# Tuning a nanobody against a carrier domain

The target is a carrier domain-containing protein from Micromonosporaceae: MERAELRRRVATLIAQATDGAVPANAALAGAEPLHDLGLDSLGWLRLIDAVEAAHEVDLDLGGTDLRRITVEHIVDMLANPPQP

The starting nanobody: EVQLVESGGGLVEAGGSLRLSCVASGLTLSNYALAWFRQVPGQEREFVSHISRIRGRTYYADSVKGRFTISRDNAKNAMYLQMNELKPDDTAVYYCAASSAVFGRVRDPNYYDFWGQGTQVTVSS

This is the structural model for those sequences.
Amino acid sequence: MERAELRRRVATLIAQATDGAVPANAALAGAEPLHDLGLDSLGWLRLIDAVEAAHEVDLDLGGTDLRRITVEHIVDMLANPPQP
Amino acid sequence: EVQLVESGGGLVEAGGSLRLSCVASGLTLSNYALAWFRQVPGQEREFVSHISRIRGRTYYADSVKGRFTISRDNAKNAMYLQMNELKPDDTAVYYCAASSAVFGRVRDPNYYDFWGQGTQVTVSS
């Protein structure tokens, strides 16, 4: 899957997770942390659930500073999964 | 020392049921993503099922969906695989596996850091 398409899909999932409070075009346009775009705790839980379901991945962000996570970080993880 | 130990395998007639157990020592399974894989000699390990650590989301191989159920019991530090409606094609060595990684593809054996020694399941016709 091309990275640009992956980014668009992630942006769509973000918009769905926030019921449109963070629109897909805002997620695509910015390198800003998703927290700063308005992604709250409920939005994060919904986003993680949607990403895991759509891509059959396991994503544990419990030890991560969510205030620093951007769309590009999520895309990077999906495009280049960590090696063992 | 981290160890995963499977049990509950054996010989069963087609249509029967088995419940596999995986008990851990040296780690707390609730902090891990967990999976079952199986292997027939001469073949690569095949994904069977996965349960996520935080949300408990489950995934199944298409060949076992509706017949197998993965679960965990944090109080016993154990994971289980309930296998119903067993078929001869389910004959394999079954392995439990655990991952501490932050991210990974659930069907990929390389995502999992810890593996048991396996338990044989044989389904006769």

The site centers on a short target strand, V57 to L59, flanked by E56 and D60. It is strongly acidic, with D58 in the middle and D49 and E52 on a neighboring helix. Alongside lies a greasier patch, where V57 and L59 meet M77, L78 and the proline-rich tail, P81 to P84.

The starting nanobody pairs its CDR3 backbone with the strand, while CDR2 offers arginines to the acids. Residues are numbered sequentially along each chain, without an antibody numbering scheme. Every structure and outcome here comes from computation, not from experiment. Each variant is built on, and compared with, the best design so far: the baseline.

## 1. What does R105→V do?

In CDR3, R105 rests against the target's P81 and hydrogen-bonds to the backbone of its L78.

Prediction: Computed binding goes down, and no reliable pose emerges. Valine is probably too short to reach this patch, and its side chain cannot form a hydrogen bond.

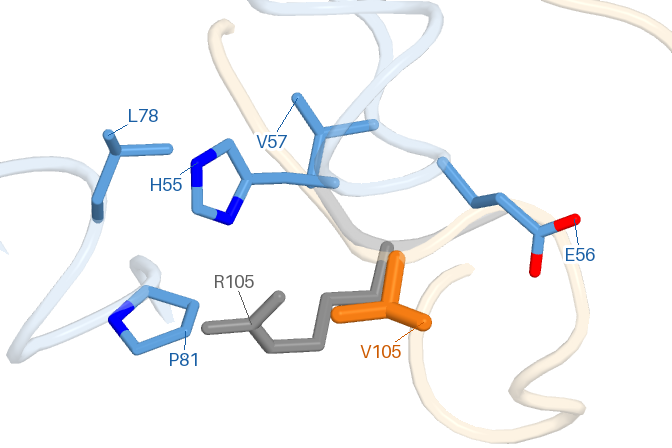
R105→V near target V57, L78 and P81, with the old side chain gray, the new one orange and target residues blue. Throughout, dashed lines are the polar contacts of just the one model drawn; only those that persist from model to model count as bonds in the text.

## 2. How does G104→D fare?

G104, also in CDR3, pairs backbone to backbone with the target's D58.

Prediction: Computed binding holds about level, so the baseline stays. The pairing survives, though the new acid sits near D58's like charge. D58 loses its bonds to the nanobody's R53 and Y111 but gains one from H50, which may help compensate.

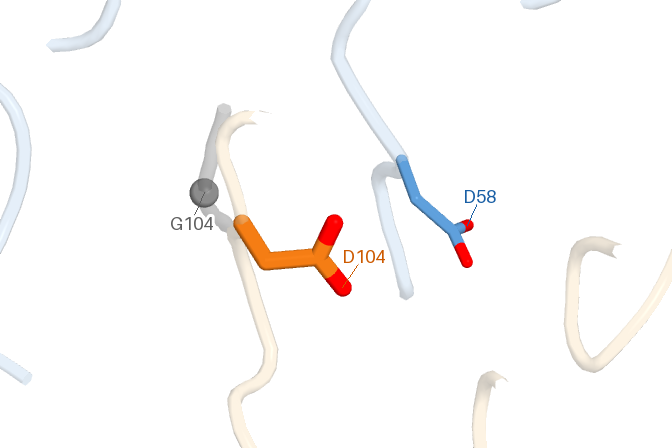
G104→D beside target D58.

## 3. What about R105→Y?

This change puts an aromatic ring in place of the arginine that touches target P81 and bonds to the L78 backbone.

Prediction: The variant is expected to be a stronger binder and becomes the baseline. Y105 keeps both interactions and adds packing against target V57 and L78. Tyrosine seems to offer a broad face for the greasy patch while retaining a hydrogen-bond donor.

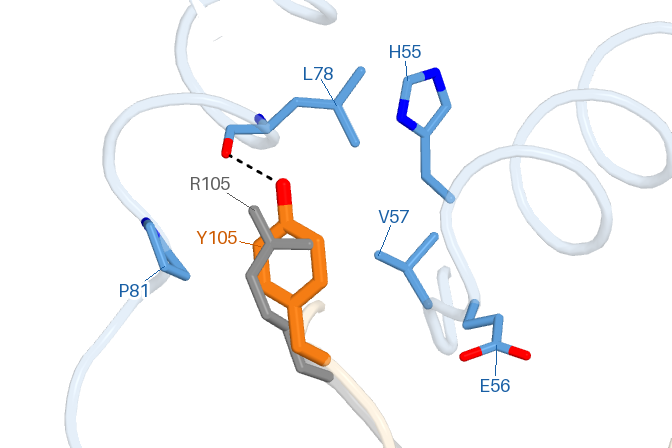
R105→Y among target H55, V57, L78 and P81.

## 4. What happens with I54→T and V102→T?

Both positions meet the target's D60: I54 in CDR2 packs against it, and V102 in CDR3 pairs with its backbone.

Prediction: Together they are predicted to stabilize the complex, and both carry forward. T102 preserves the pairing, T54 makes no lasting contact, and the nanobody's V106 now touches target D58. Polar side chains may suit D60's surroundings better than greasy ones, but the two effects cannot be separated.

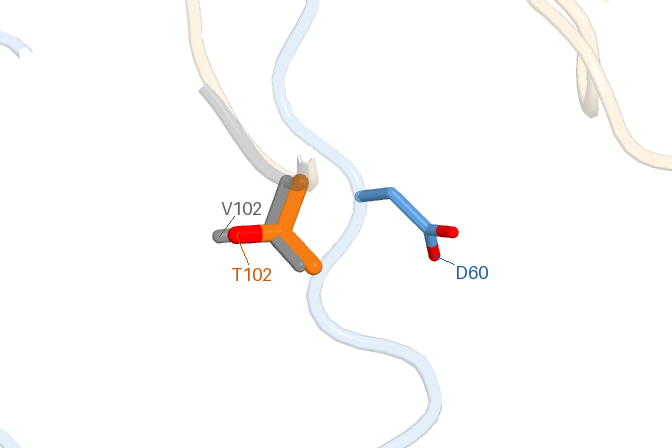
V102→T beside target D60.

## 5. Does R53→K matter?

R53 in CDR2 forms salt bridges with target D58 and D60, and packs against the latter.

Prediction: Computed binding hardly moves, and arginine stays. Lysine keeps the D60 contacts and holds D58 through a backbone hydrogen bond instead. Either positive side chain appears to serve.

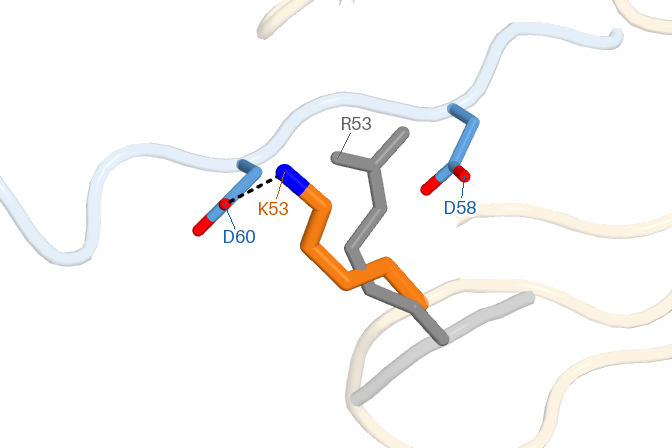
R53→K near target D58 and D60.

## 6. Where does G104→Y lead?

A large ring replaces the glycine whose backbone pairs with target D58.

Prediction: This is expected to be a weaker binder. Y104 keeps the pairing and adds packing and a hydrogen bond to D58, while the nanobody's R53 and Y111 lose their bonds to that acid. Aspartate caused those same losses without a penalty, so the ring's bulk may be the trouble.

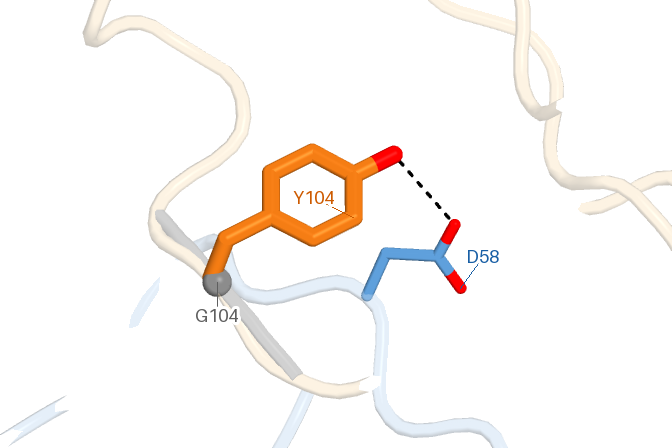
G104→Y beside target D58.

## 7. What do N110→K and Y112→M bring?

These CDR3 residues only graze the target's tail, N110 at Q83 and P84, and Y112 at P84.

Prediction: Computed binding is essentially unchanged, and neither is kept. K110 and the nanobody's Y111 settle against P84, while M112 finds no steady partner. Salt bridges to target D58 and E52 disappear, perhaps offsetting the gains at the tail.

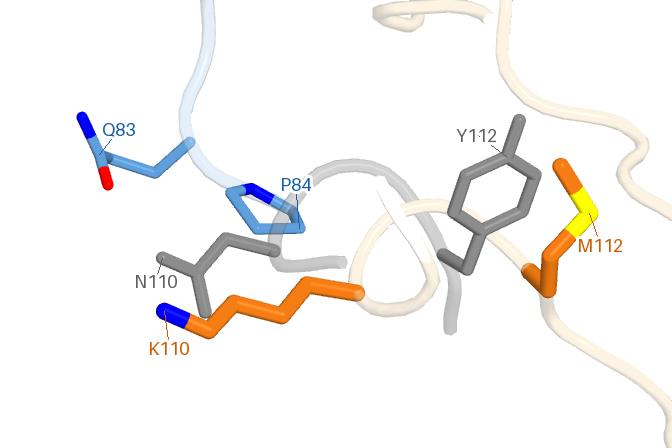
N110→K and Y112→M near target Q83 and P84.

## 8. What follows from T54→R?

T54 has no lasting target contact, but it sits in CDR2 near the target's D60.

Prediction: The complex is predicted to be about as stable as before, so threonine stays. R54 forms a salt bridge with D60, but the nanobody's neighboring R55 loses its own with target D49. This looks like one charge pair traded for another.

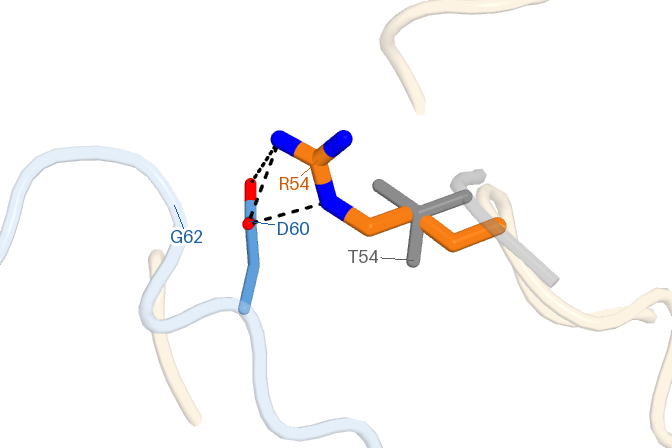
T54→R near target D60 and G62.

## 9. How do S52→M and R57→H play out?

In CDR2, S52 brushes the target's D58, while R57 forms salt bridges with target D49 and E52.

Prediction: Computed binding goes down. M52 packs against target E52 and D58, but H57 only skims D49. Shorter and mostly uncharged, histidine is a poor substitute for arginine here. The lost bridges are a plausible cause, though methionine may contribute.

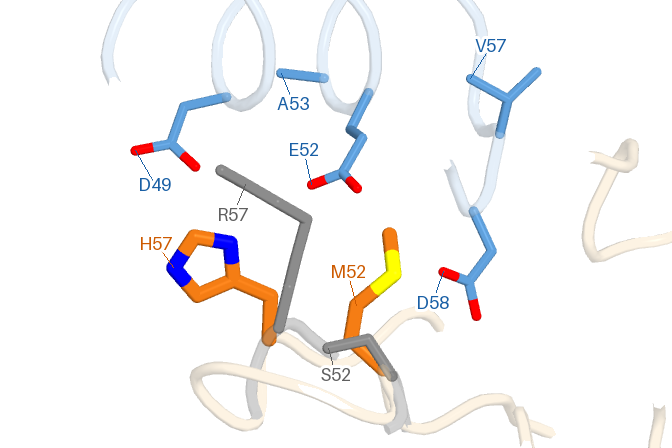
S52→M and R57→H near target D49, E52 and D58.

## 10. What comes of S99→R and F103→I?

Within CDR3, S99 has no regular target contact, whereas F103 spreads across target V57, L59, M77, L78, P81 and P82.

Prediction: The pair is expected to give a stronger binder and joins the baseline. R99 forms a salt bridge with target D58, as the nanobody's R53 gives up its own and R55 lets go of target D49. I103 touches just L59 and M77, and the nanobody's Y111 packs along the tail. Better charge placement or an easier hydrophobic fit could be responsible.

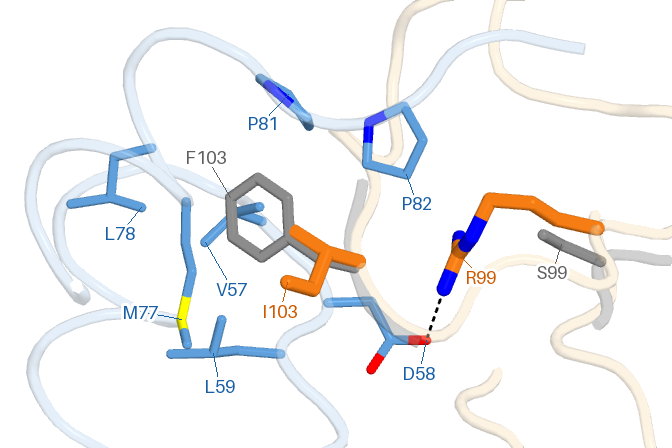
S99→R and F103→I near target D58, L59, M77 and P82.

## 11. What is the effect of Y105→F?

Y105 now packs against target H55, V57, L78 and P81, and hydrogen-bonds to the L78 backbone. Phenylalanine is the same ring without the hydroxyl.

Prediction: The change is predicted to destabilize the complex. F105 retains only V57 and P81. The hydroxyl's bond to L78 likely helps seat the ring across the whole patch.

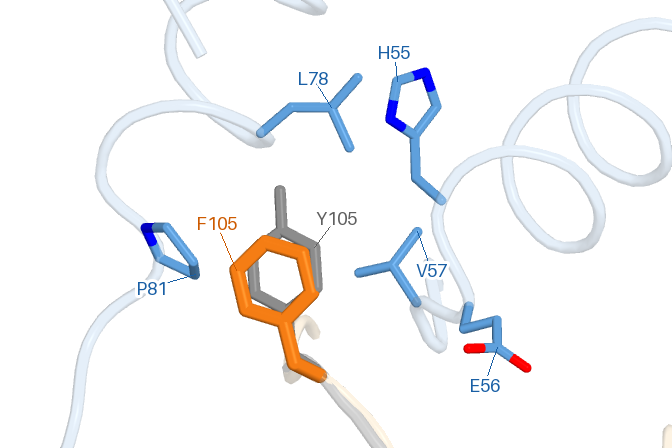
Y105→F among target H55, V57, L78 and P81.

## 12. How does A33→K turn out?

A33, in CDR1, makes only glancing contact with the target's D58.

Prediction: Computed binding goes down sharply. K33 presses against D58 without forming a salt bridge, and the nanobody's R99 loses its hold on that acid. Lysine apparently crowds out a better-placed partner.

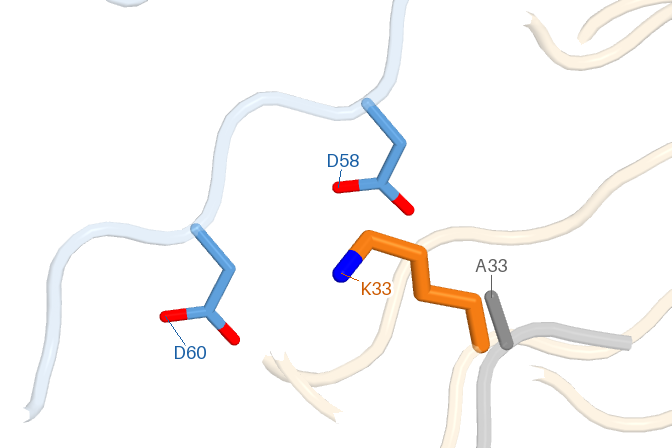
A33→K near target D58 and D60.

## 13. What about T54→S with R99→S?

T54 lightly touches target D60, and R99 packs against target D58 and forms a salt bridge with it.

Prediction: A weaker binder is expected. Neither serine holds a target contact, and the nanobody's R53 and Y111 resume bonding to D58. This suggests R99 is the better partner, although the change at 54 clouds the comparison.

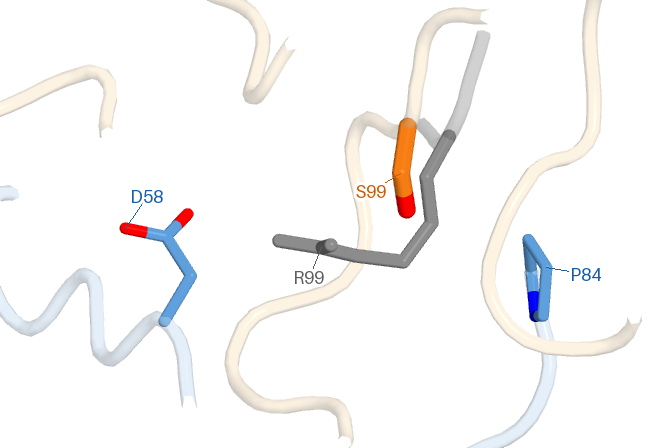
R99→S near target D58 and P84.

## 14. What do T102→P and N110→D do?

T102 packs against target D60 and pairs with its backbone. N110 grazes target Q83 and P84.

Prediction: Computed binding stays roughly where it was, and the baseline stands. P102 keeps both D60 contacts, and D110 remains peripheral. Proline has no backbone NH, so the pairing presumably uses this position's carbonyl.

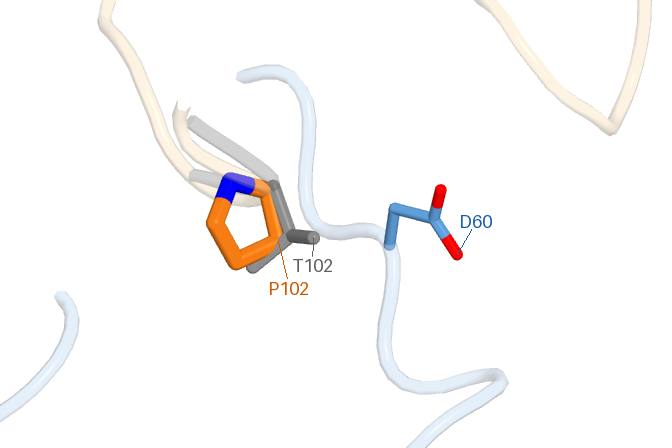
T102→P beside target D60.

## 15. Does A33→V make a difference?

Valine adds two methyl groups to the CDR1 alanine that brushes target D58.

Prediction: It is predicted to destabilize the complex severely, leaving no trustworthy pose. With both lysine and valine faring badly, the likeliest explanation is a shortage of room.

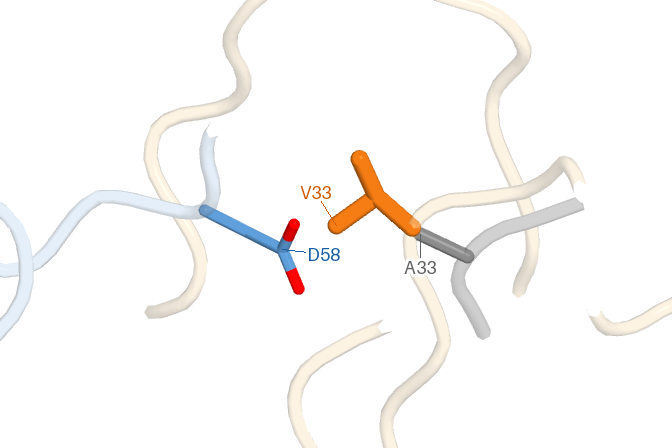
A33→V near target D58.

## 16. What happens with R99→D and G104→R?

Both positions engage target D58, R99 through a salt bridge and G104 through backbone pairing.

Prediction: Computed binding drops steeply, and the model cannot place the nanobody with confidence. D99 would confront D58 with a like charge, and R104 would add bulk where tyrosine fared poorly. Either or both may be to blame.

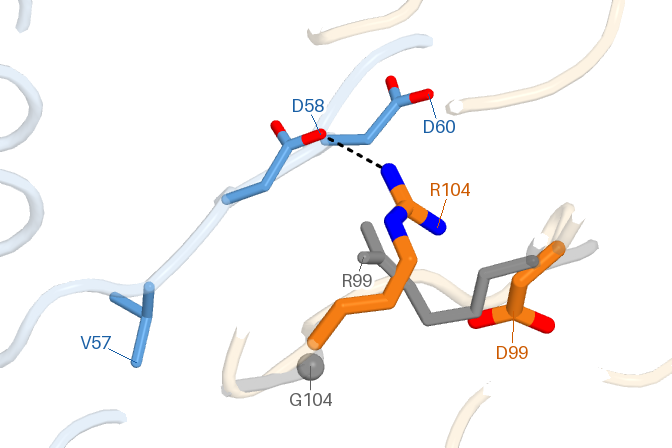
R99→D and G104→R near target V57, D58 and D60.

## 17. Where does Y111→G lead?

In CDR3, Y111 packs along target P81, P82 and Q83, and hydrogen-bonds to Q83.

Prediction: The variant is expected to be a stronger binder and becomes the baseline. G111 merely skims Q83 and P84, and the nanobody's V106 loses its contact with target D58. The contacts do not explain the gain; glycine may let the loop or the tail relax.

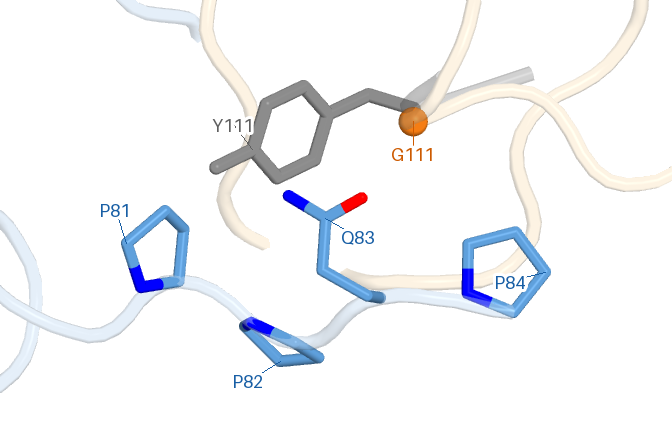
Y111→G beside the target's tail, P81 to P84.

## 18. How do R57→Y and N110→E fare?

The nanobody's R57 forms salt bridges with target D49 and E52 and packs against E52. N110 sits loosely by target Q83 and P84.

Prediction: Computed binding falls a long way, with no dependable pose. Position 110 has tolerated an acid before, so suspicion falls on the loss of R57's charge, though this variant does not isolate it.

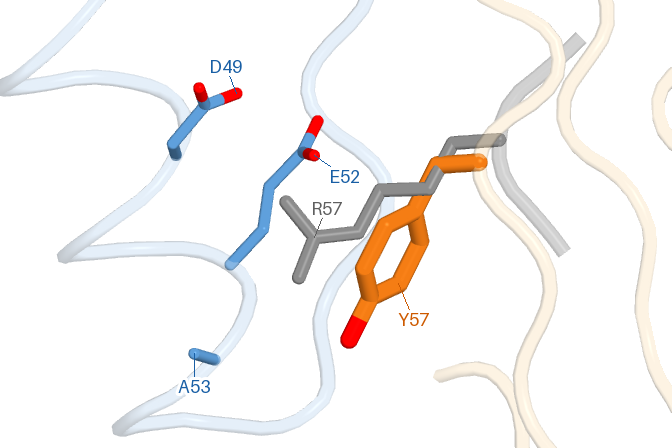
R57→Y near target D49, E52 and A53.

## What this target wants

The best design overall is variant 17: EVQLVESGGGLVEAGGSLRLSCVASGLTLSNYALAWFRQVPGQEREFVSHISRTRGRTYYADSVKGRFTISRDNAKNAMYLQMNELKPDDTAVYYCAARSATIGYVRDPNGYDFWGQGTQVTVSS

It carries I54→T, S99→R, V102→T, F103→I, R105→Y and Y111→G. It is predicted to bind far more strongly than the starting nanobody, with a confidently modelled interface.

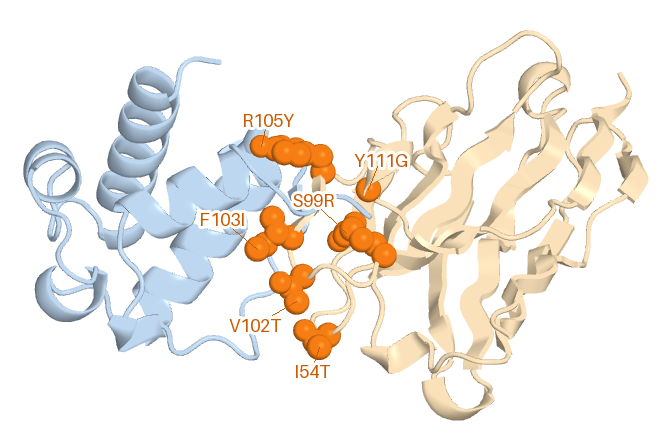
The final complex, with the target pale blue, the nanobody pale orange and the changed side chains as orange spheres.

The predictions favor a CDR3 that pairs with the target's strand, joining nanobody positions 102, 104 and 106 to target D60, D58 and E56. Position 102 accepts threonine or proline, while 104 does best without bulk. The greasy patch suits a hydrophobic residue at 103, isoleucine in the best design, and tyrosine at 105, whose hydroxyl can reach the target's L78 backbone.

They also favor well-placed positive charges: R99 for target D58, R57 for D49 and E52, and arginine or lysine at 53 for D60. The nanobody's R55 and R107 add further salt bridges, though neither was varied.

The things to avoid, by these predictions, are enlarging A33, dropping the hydroxyl at 105 and, probably, removing the charge at 57 or 99. Extra contacts are no guarantee of a gain: another arginine at 54 brings no computed benefit, and beside the target's tail, glycine at 111 is favored over a well-packed tyrosine.